Designing a minibinder against a TonB C-terminal domain-containing protein

A tyrosine on a loop is the landmark of this site, with the end of the binder's first helix and the start of its second gathered around it. It belongs to the target, a TonB C-terminal domain-containing protein from Hymenobacter.

Target sequence: MPRTRTLLALTILSVQRLLAQSLSAPLDAPAGEHVTALPSTQPATGDPLVYYTAEEMPTFPGGDQAFLQFIKAKVHYPDEALQRNLSGKVYIGFVVDEEGRILDPKVVRGLGAGLDQEALRLVRIMPWWRPGRVNGRPVRVAYTLPVVFRCQ

Starting binder, 77 residues: SLLIIIIATLIHTYIHIAAALYIRRKLERSEERVEQFVPDPEERERAKRQNRRILKRRLEKILTKSDKIYLKIVEAA

Computed backbone of the complex, before any changes:
Amino acid sequence: MPRTRTLLALTILSVQRLLAQSLSAPLDAPAGEHVTALPSTQPATGDPLVYYTAEEMPTFPGGDQAFLQFIKAKVHYPDEALQRNLSGKVYIGFVVDEEGRILDPKVVRGLGAGLDQEALRLVRIMPWWRPGRVNGRPVRVAYTLPVVFRCQ
Amino acid sequence: SLLIIIIATLIHTYIHIAAALYIRRKLERSEERVEQFVPDPEERERAKRQNRRILKRRLEKILTKSDKIYLKIVEAA
């Protein structure tokens, strides 16, 4: 009885693993031709490695609710956007450094009518974020933040 | 007890599917960031390979933890 149950459970685990591997096949996509002669020049400067995903992504201090409260408390809706009843998302790209500072914020996708500049202003006045982590160490992570503007 | 095993198997299957799709979505978003931030094609490929390694390790951790819990439930039932 216990041996039969254990064998069935191991069979089910094997099938479930094959299913998960099929659904996550893009993680196994070929690395392409490995160019072992790629210039693997070590950075001669202090240019830090930047990650584009991490084991822990950077987060606004206090989480999503604190972020929404921050936007609500600090937003200055531009007059042109109000007159046009313009709502939507402005996407701001930046790097969160190892200490949680926001570096080099830029508009990735804007709405115009002053909302792009307002989104940049909001990002520049944010508190330091919680940094992203890989292998338990804080790392620089590139991040794209949707700043949501709702007209009224 | 057979009912407990059936329910645990359904939940465990759901967890595997949900985890795989969740990580796949994270991969897609990470590749969008690479395209936004990295102009050099060779650095893009390096970054995409690193993204895959990180996310594959996250998926394996999720699945391994779920497998251990499932086996304990089956053994106890």
């Amino acid at each position: 009885m216990p041996r039969t149950r254990t064998l069935l459970a191991l069979t089910i685990l094997s099938v479930q693993r094959l299913l998960a591997q099929s659904l996550s096949a893009p993680l196994d996509a070929p690395a392409g031709e490995h160019v072992t002669a790629l210039p693997s020049t070590q950075p001669a400067t202090g240019d830090p490695l930047v990650y584009y995903t991490a084991e822990e992504m950077p987060t606004f201090p206090g989480g999503d609710q604190a972020f929404l409260q921050f936007i609500k408390a600090k937003v200055h809706y531009p007059d042109e956007a109000l007159q046009r009843n313009l709502s939507g998302k402005v996407y701001i790209g930046f790097v969160v450094d190892e200490e949680g500072r926001i570096l080099d914020p830029k508009v990735v996708r804007g709405l115009g009518a002053g909302l792009d500049q307002e989104a940049l202003r909001l990002v520049r006045i944010m508190p330091w974020w919680r940094p992203g982590r890989v292998n338990g160490r804080p790392v620089r992570v590139a991040y794209t933040l949707p700043v949501v503007f709702r007209c009224q | 007890s057979l009912l407990i095993i059936i329910i645990a198997t359904l939940i465990h299957t759901y967890i595997h599917i949900a985890a795989a799709l969740y990580i796949r979505r994270k991969l897609e978003r990470s590749e969008e960031r690479v395209e936004q931030f990295v102009p050099d094609p060779e650095e893009r490929e390096r970054a995409k390979r690193q993204n895959r390694r990180i996310l594959k390790r996250r998926l394996e951790k999720i699945l391994t933890k779920s497998d251990k819990i499932y086996l304990k439930i089956v053994e106890a039932a």

That tyrosine is Tyr52. Beside it lie target strands bearing Phe94 and Tyr143, while the rest of the binder runs along a helical stretch from the target's Arg5 to Leu27. All structures and binding effects described here are computational predictions, not laboratory measurements. Each step makes one replacement in the template, meaning the best design so far.

Step 1. Per the model, changing phenylalanine 37 to glycine, at the end of the binder's first helix, probably impairs recognition of the target severely. The phenylalanine ring lies against the target's Tyr52, Gly93, Phe94 and Ala142, spanning loop and strands. With glycine, no reliable bound arrangement emerges. Losing the side chain presumably empties this patch, and glycine's flexibility may also loosen the helix.

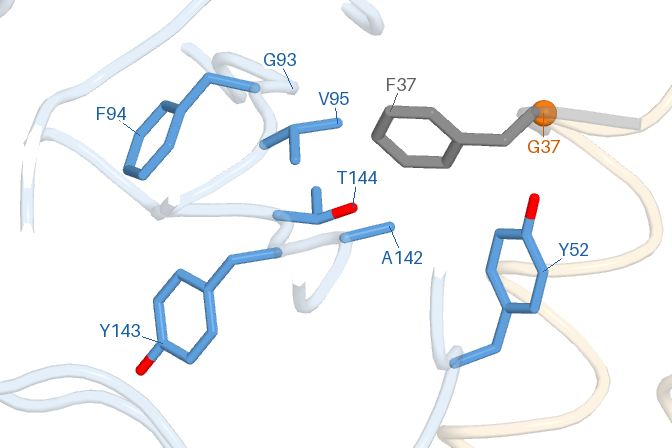
Phenylalanine 37 to glycine, overlaid on the earlier pose near target Tyr52, Phe94 and Ala142, with the old side chain gray, the new residue orange and target residues blue. Throughout, dashed lines are the polar contacts of just the one model drawn; a bond that most other predictions lack is treated as absent in the text.

Step 2. Our calculations indicate that changing leucine 59 to phenylalanine, in the second helix, is roughly neutral toward complex formation. Leucine only grazes the target's Ser24 and Leu27, whereas the larger ring rests on both and on Ala20. The binder's His16 gains a contact, but its Ala20, Leu21 and Arg24 each lose some packing, so the gains may simply offset the losses. The template keeps leucine.

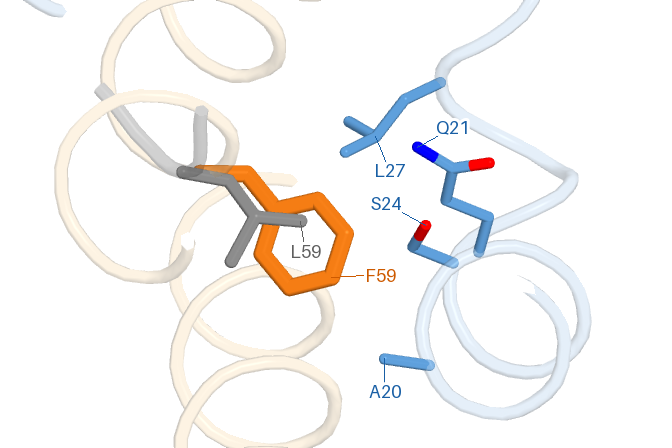
Leucine 59 to phenylalanine, with target Ala20, Ser24 and Leu27.

Step 3. Looking at arginine 33 to asparagine, in the first helix, the predicted binding verdict is strongly unfavorable. Arginine hydrogen-bonds to the backbone of target Tyr52 and leans on Tyr143. The asparagine variant cannot be placed on the target with confidence. Asparagine can donate hydrogen bonds too, but it probably lacks the reach to serve both tyrosines.

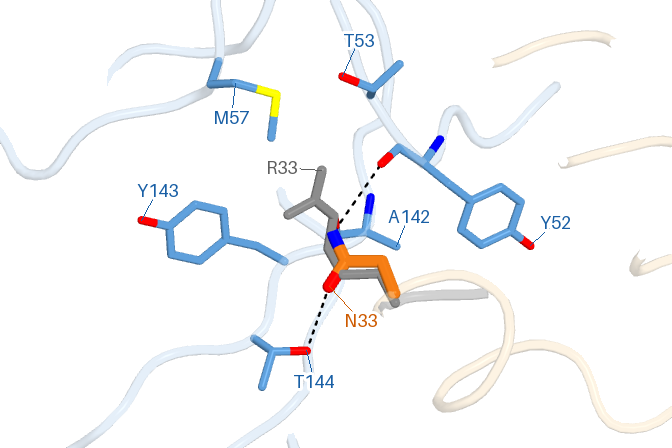
Arginine 33 to asparagine, with target Tyr52, Thr53 and Tyr143.

Step 4. Per the model, changing isoleucine 17 to valine, midway along the first helix, probably leaves recognition intact. Both side chains meet the target's Leu19 and Leu23, so this greasy contact seems to tolerate one carbon fewer. With nothing gained, isoleucine stays.

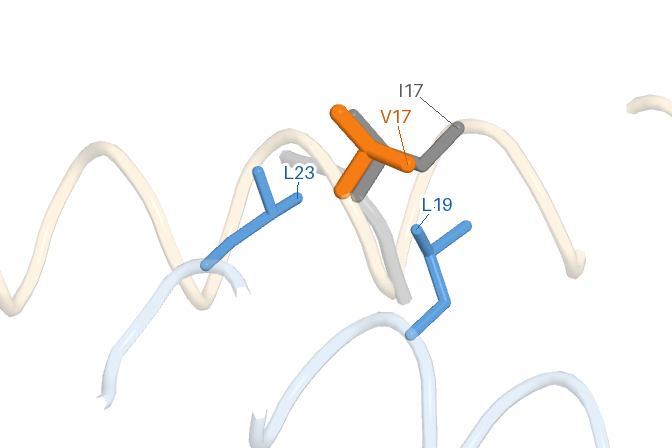
Isoleucine 17 to valine, with target Leu19 and Leu23.

Step 5. Our calculations indicate that changing valine 74 to leucine, near the end of the second helix, makes little difference to complex formation. Valine skims the target's Arg5 and Ala9, while leucine packs against Ala9 and hydrogen-bonds through its backbone to Arg5. The binder's His16 also reaches target Arg17, but its Tyr70 lets go of Ala9, suggesting that one contact largely substitutes for another. Valine is retained.

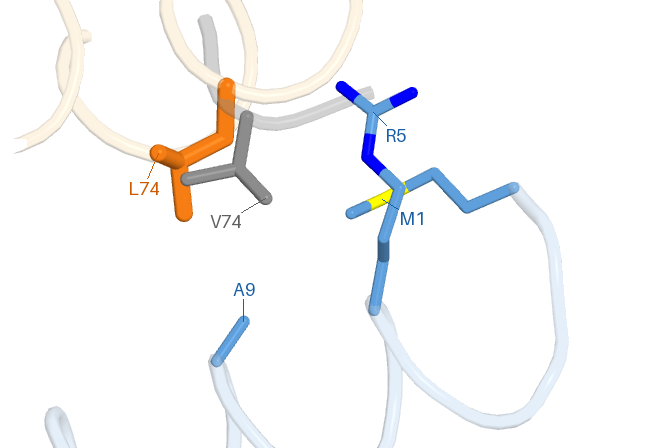
Valine 74 to leucine, with target Met1, Arg5 and Ala9.

Step 6. Looking at alanine 20 to glutamate, in the first helix, the predicted verdict is neutral. Alanine touches the target's Ala20 and Leu23, and glutamate keeps only Leu23. Nearby, the binder's His12 and Ile17 lose packing, while its Arg49, Arg52 and Lys56 gain contacts, including a salt bridge from Arg49 to target Glu33. The interface appears to absorb the charged side chain by shifting. The template is unchanged.

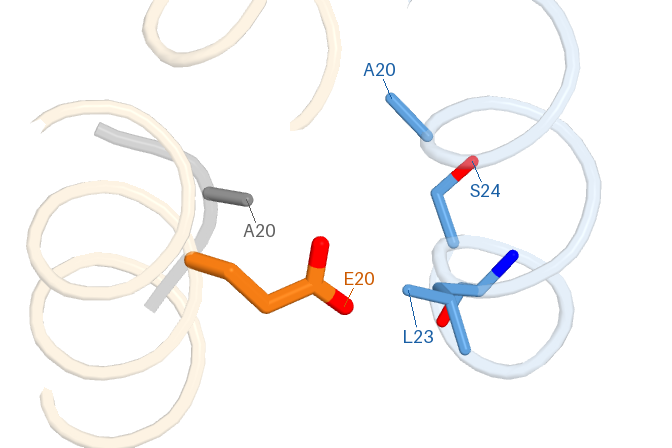
Alanine 20 to glutamate, with target Ala20, Leu23 and Ser24.

Step 7. Per the model, changing isoleucine 23 to leucine, in the first helix, probably impairs recognition. Isoleucine sits against the target's Leu27, which leucine hardly reaches, although the binder's Leu55 picks up a contact there. These side chains are isomers, so the likely cause is shape: branching next to the backbone seems to put bulk where Leu27 can meet it. Isoleucine stays.

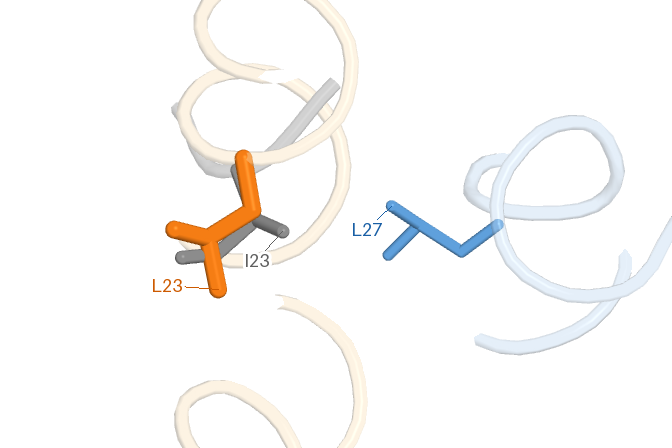
Isoleucine 23 to leucine, with target Leu27.

Step 8. Our calculations indicate that changing glutamine 50 to arginine, early in the second helix, is about neutral toward complex formation. Glutamine brushes the target's Tyr51, while the longer arginine lies along Thr41, Leu49 and Tyr51, and binder Arg49 pairs with target Glu33. Extra contact, perhaps too peripheral to matter, brings no clear benefit, and it is not adopted.

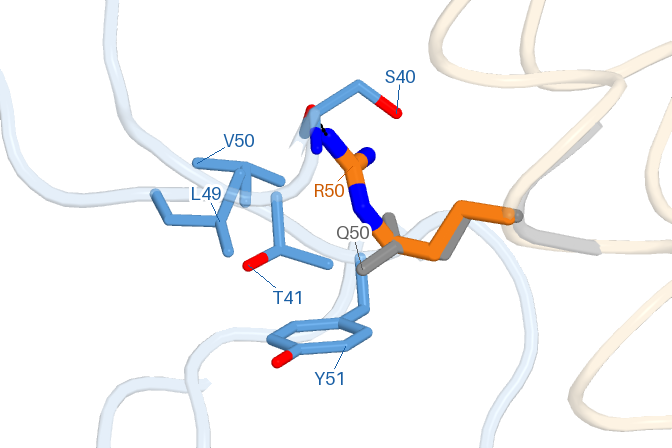
Glutamine 50 to arginine, with target Thr41, Leu49 and Tyr51.

Step 9. Looking at histidine 16 to glutamine, in the first helix, the computed verdict is neutral. The histidine ring rests on the target's Gln16, whereas glutamine makes only glancing contact with Gln16, Arg17 and Ala20. The binder's Glu60 and Thr64 also lose their salt bridge and hydrogen bond to target Arg17, which suggests that those links contribute little. The template keeps histidine.

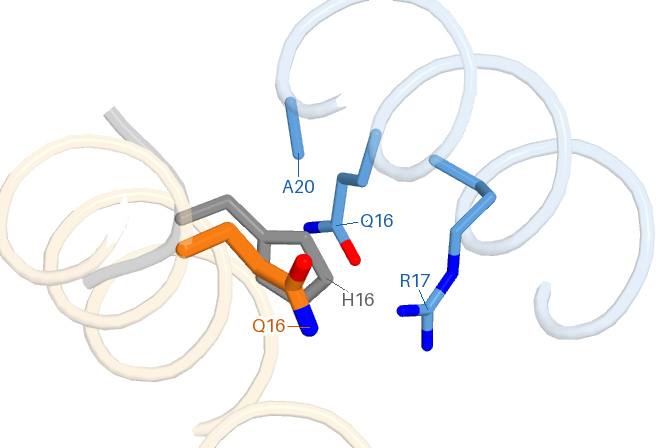
Histidine 16 to glutamine, with target Gln16, Arg17 and Ala20.

Step 10. Per the model, changing asparagine 51 to serine, in the second helix, probably enhances recognition. Asparagine presses on the target's Thr53, while serine only just reaches Tyr52 and Thr53. New hydrogen bonds appear elsewhere, from binder Ser30 to the backbone of target Tyr52 and from binder Arg52 to the backbone of target Pro26. A smaller side chain may let its neighbors settle closer to the target. This design becomes the template.

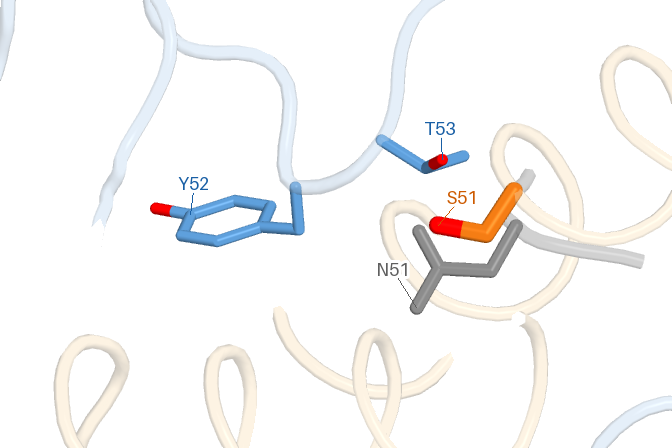
Asparagine 51 to serine, with target Tyr52 and Thr53.

Step 11. Our calculations indicate that changing glutamate 75 to histidine, near the binder's C-terminus, leaves complex formation about the same. Glutamate scarcely meets the target's Thr6, and histidine finds no stable partner, as one might expect at the fringe of an interface. Binder Arg33 gains a hydrogen bond to the backbone of target Ala142, while binder Arg52 loses its bond to target Pro26. Glutamate stays.

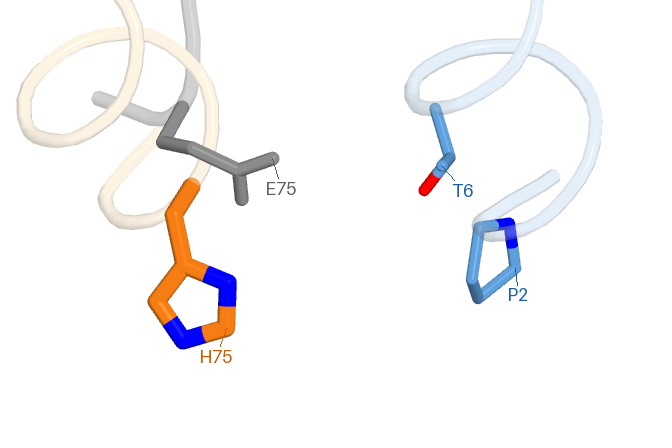
Glutamate 75 to histidine, with target Pro2 and Thr6.

Step 12. Looking at glutamine 50 to alanine, the predicted verdict is neutral. In this template glutamine packs against the target's Tyr51, and alanine does so too, adding Pro48. The binder's Glu43 engages target Pro48 and Leu49, while its Ser30 loses hold of Tyr52 and Thr53 and its Arg33 leaves Tyr143. These shifts apparently balance, and a long side chain seems unnecessary here. The replacement is not kept.

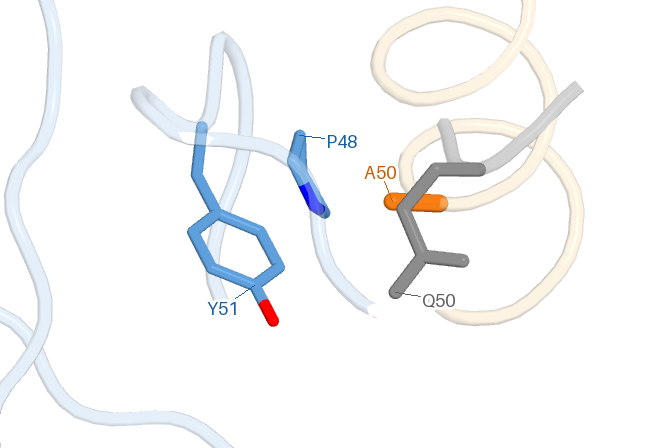
Glutamine 50 to alanine, with target Pro48 and Tyr51.

Step 13. Per the model, changing serine 30 to asparagine, in the first helix, probably weakens recognition greatly. Serine tucks against the target's Thr53 and hydrogen-bonds to the backbone of Tyr52. With asparagine, no convincing complex forms. Since the previous step lost these contacts at little cost, crowding by the larger amide is a likelier explanation than the missing bond alone. Serine remains.

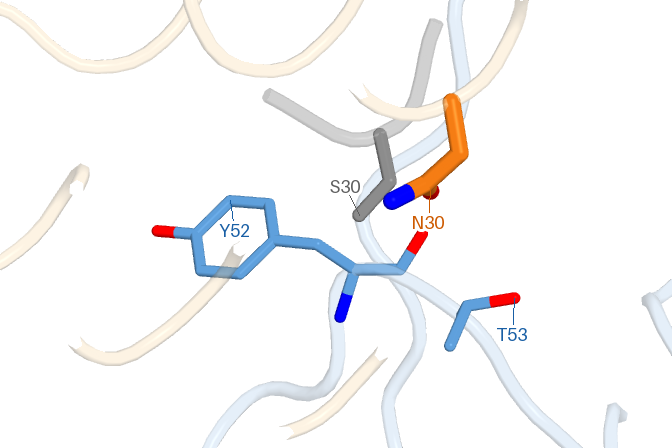
Serine 30 to asparagine, with target Tyr52 and Thr53.

Step 14. Our calculations indicate that changing isoleucine 54 to glutamate, in the second helix, strongly disfavors complex formation. Isoleucine covers the target's Tyr51, Thr53 and Ala54. Glutamate gives up that packing and brings its negative charge close to target Glu55, while binder Arg33 slips off Tyr143. Lost nonpolar contact and charge repulsion plausibly both contribute. The template keeps isoleucine.

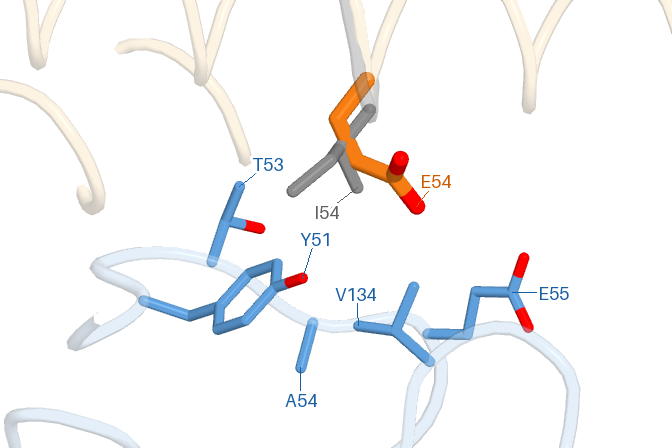
Isoleucine 54 to glutamate, with target Tyr51, Thr53, Ala54 and Glu55.

Step 15. Looking at arginine 58 to methionine, one turn further along the second helix, the predicted verdict is favorable. Both side chains lie against the target's Glu55, so the contacts do not explain the gain. Arginine forms no salt bridge there despite the opposite charges, and methionine may offer similar packing without a charged group that must shed water. This design becomes the template, carrying Ser51 and Met58.

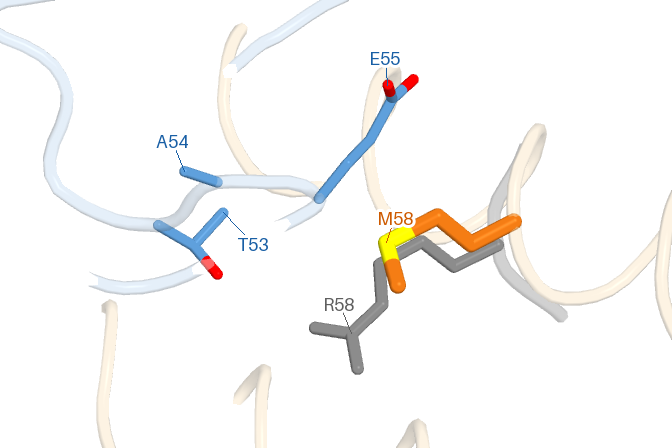
Arginine 58 to methionine, with target Thr53, Ala54 and Glu55.

Step 16. Per the model, changing valine 34 to methionine, late in the first helix, probably impairs recognition. Either residue contacts the target's Tyr52, so no lost partner accounts for the decline. The longer side chain may fit poorly among the binder residues surrounding that ring. Valine stays.

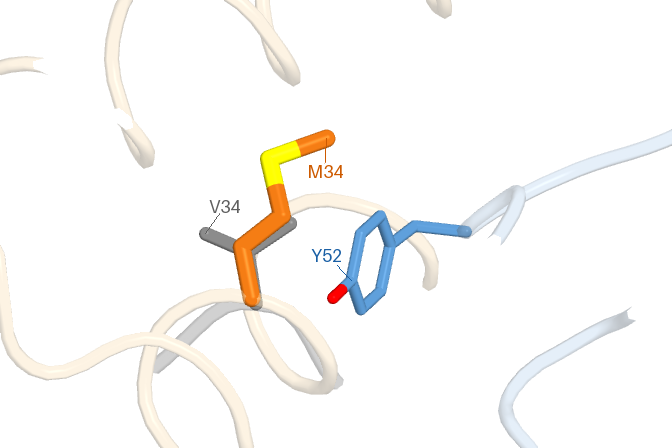
Valine 34 to methionine, with target Tyr52.

Step 17. Our calculations indicate that changing valine 34 to isoleucine heavily disfavors complex formation. Contact with target Tyr52 persists, but the binder's Phe37 comes away from target Phe94. Together with the previous step, this suggests a space sized for valine, where even one extra carbon on a rigidly branched side chain can disturb a neighbor. The template is unchanged.

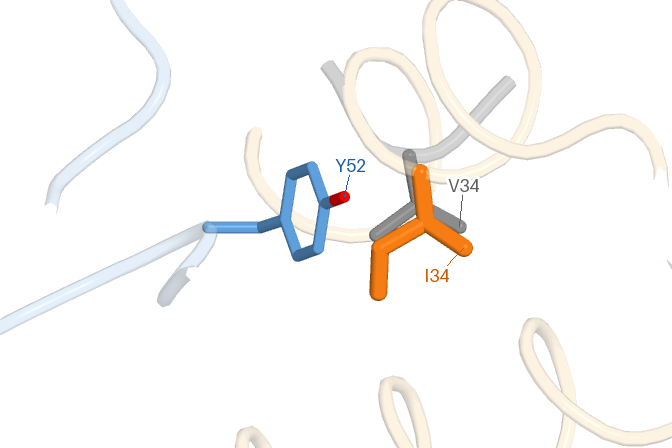
Valine 34 to isoleucine, with target Tyr52.

Step 18. Looking at glutamine 50 to arginine again, now alongside Ser51 and Met58, the computed verdict is neutral. Arginine keeps glutamine's contact with target Tyr51 and adds Leu49. As with the earlier replacements here, the position seems indifferent to length and charge, and glutamine is retained.

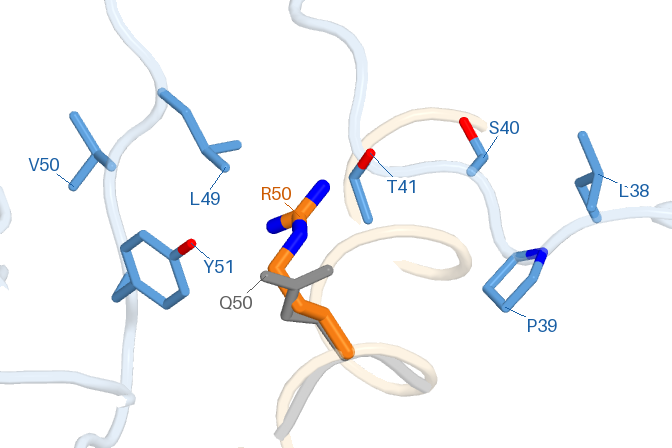
Glutamine 50 to arginine, with target Leu49, Val50 and Tyr51.

Step 19. Per the model, changing arginine 33 to glutamate probably impairs recognition drastically. Arginine hydrogen-bonds to the backbone of target Tyr52 and packs against both Tyr52 and Tyr143, whereas glutamate holds no lasting contact. The binder's Ser30, Gln36 and Phe37 also rearrange their contacts. Glutamate cannot donate that hydrogen bond and, like asparagine, is shorter than arginine, so a long donor appears to be needed. Arginine stays.

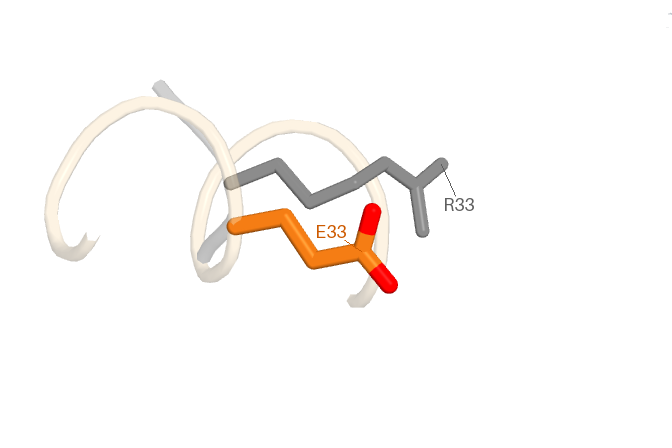
Arginine 33 to glutamate, with the old binder overlaid on the new pose and no target residue near enough to be drawn.

The best design overall is the template from step 15, which changes asparagine 51 to serine and arginine 58 to methionine. It is predicted to bind far better than the starting design, with a confidently modelled interface.

Final binder: SLLIIIIATLIHTYIHIAAALYIRRKLERSEERVEQFVPDPEERERAKRQSRRILKRMLEKILTKSDKIYLKIVEAA

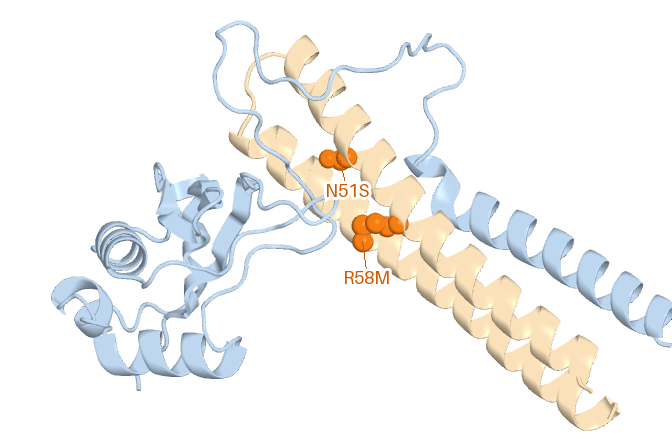
The whole final complex, with the target pale blue, the binder pale orange and the side chains that differ from the start as orange spheres.

The predictions favor, above all, a close fit around the target's Tyr52 loop and the adjoining strands. On the binder, that means an aromatic ring at position 37, a long hydrogen-bond donor such as arginine at 33, a compact valine at 34, a small serine at 30 and a nonpolar isoleucine at 54. They also prefer serine to asparagine at 51, methionine to arginine at 58, and isoleucine to leucine at 23, facing target Leu27. Binder positions 16, 17, 20, 50, 59, 74 and 75 tolerate the replacements tried, with no clear gain even where contacts are added. The changes to avoid, by these calculations, are extra bulk at 30 or 34, removal of the ring at 37, a shorter or acidic side chain at 33, and a negative charge at 54 beside the target's Glu55.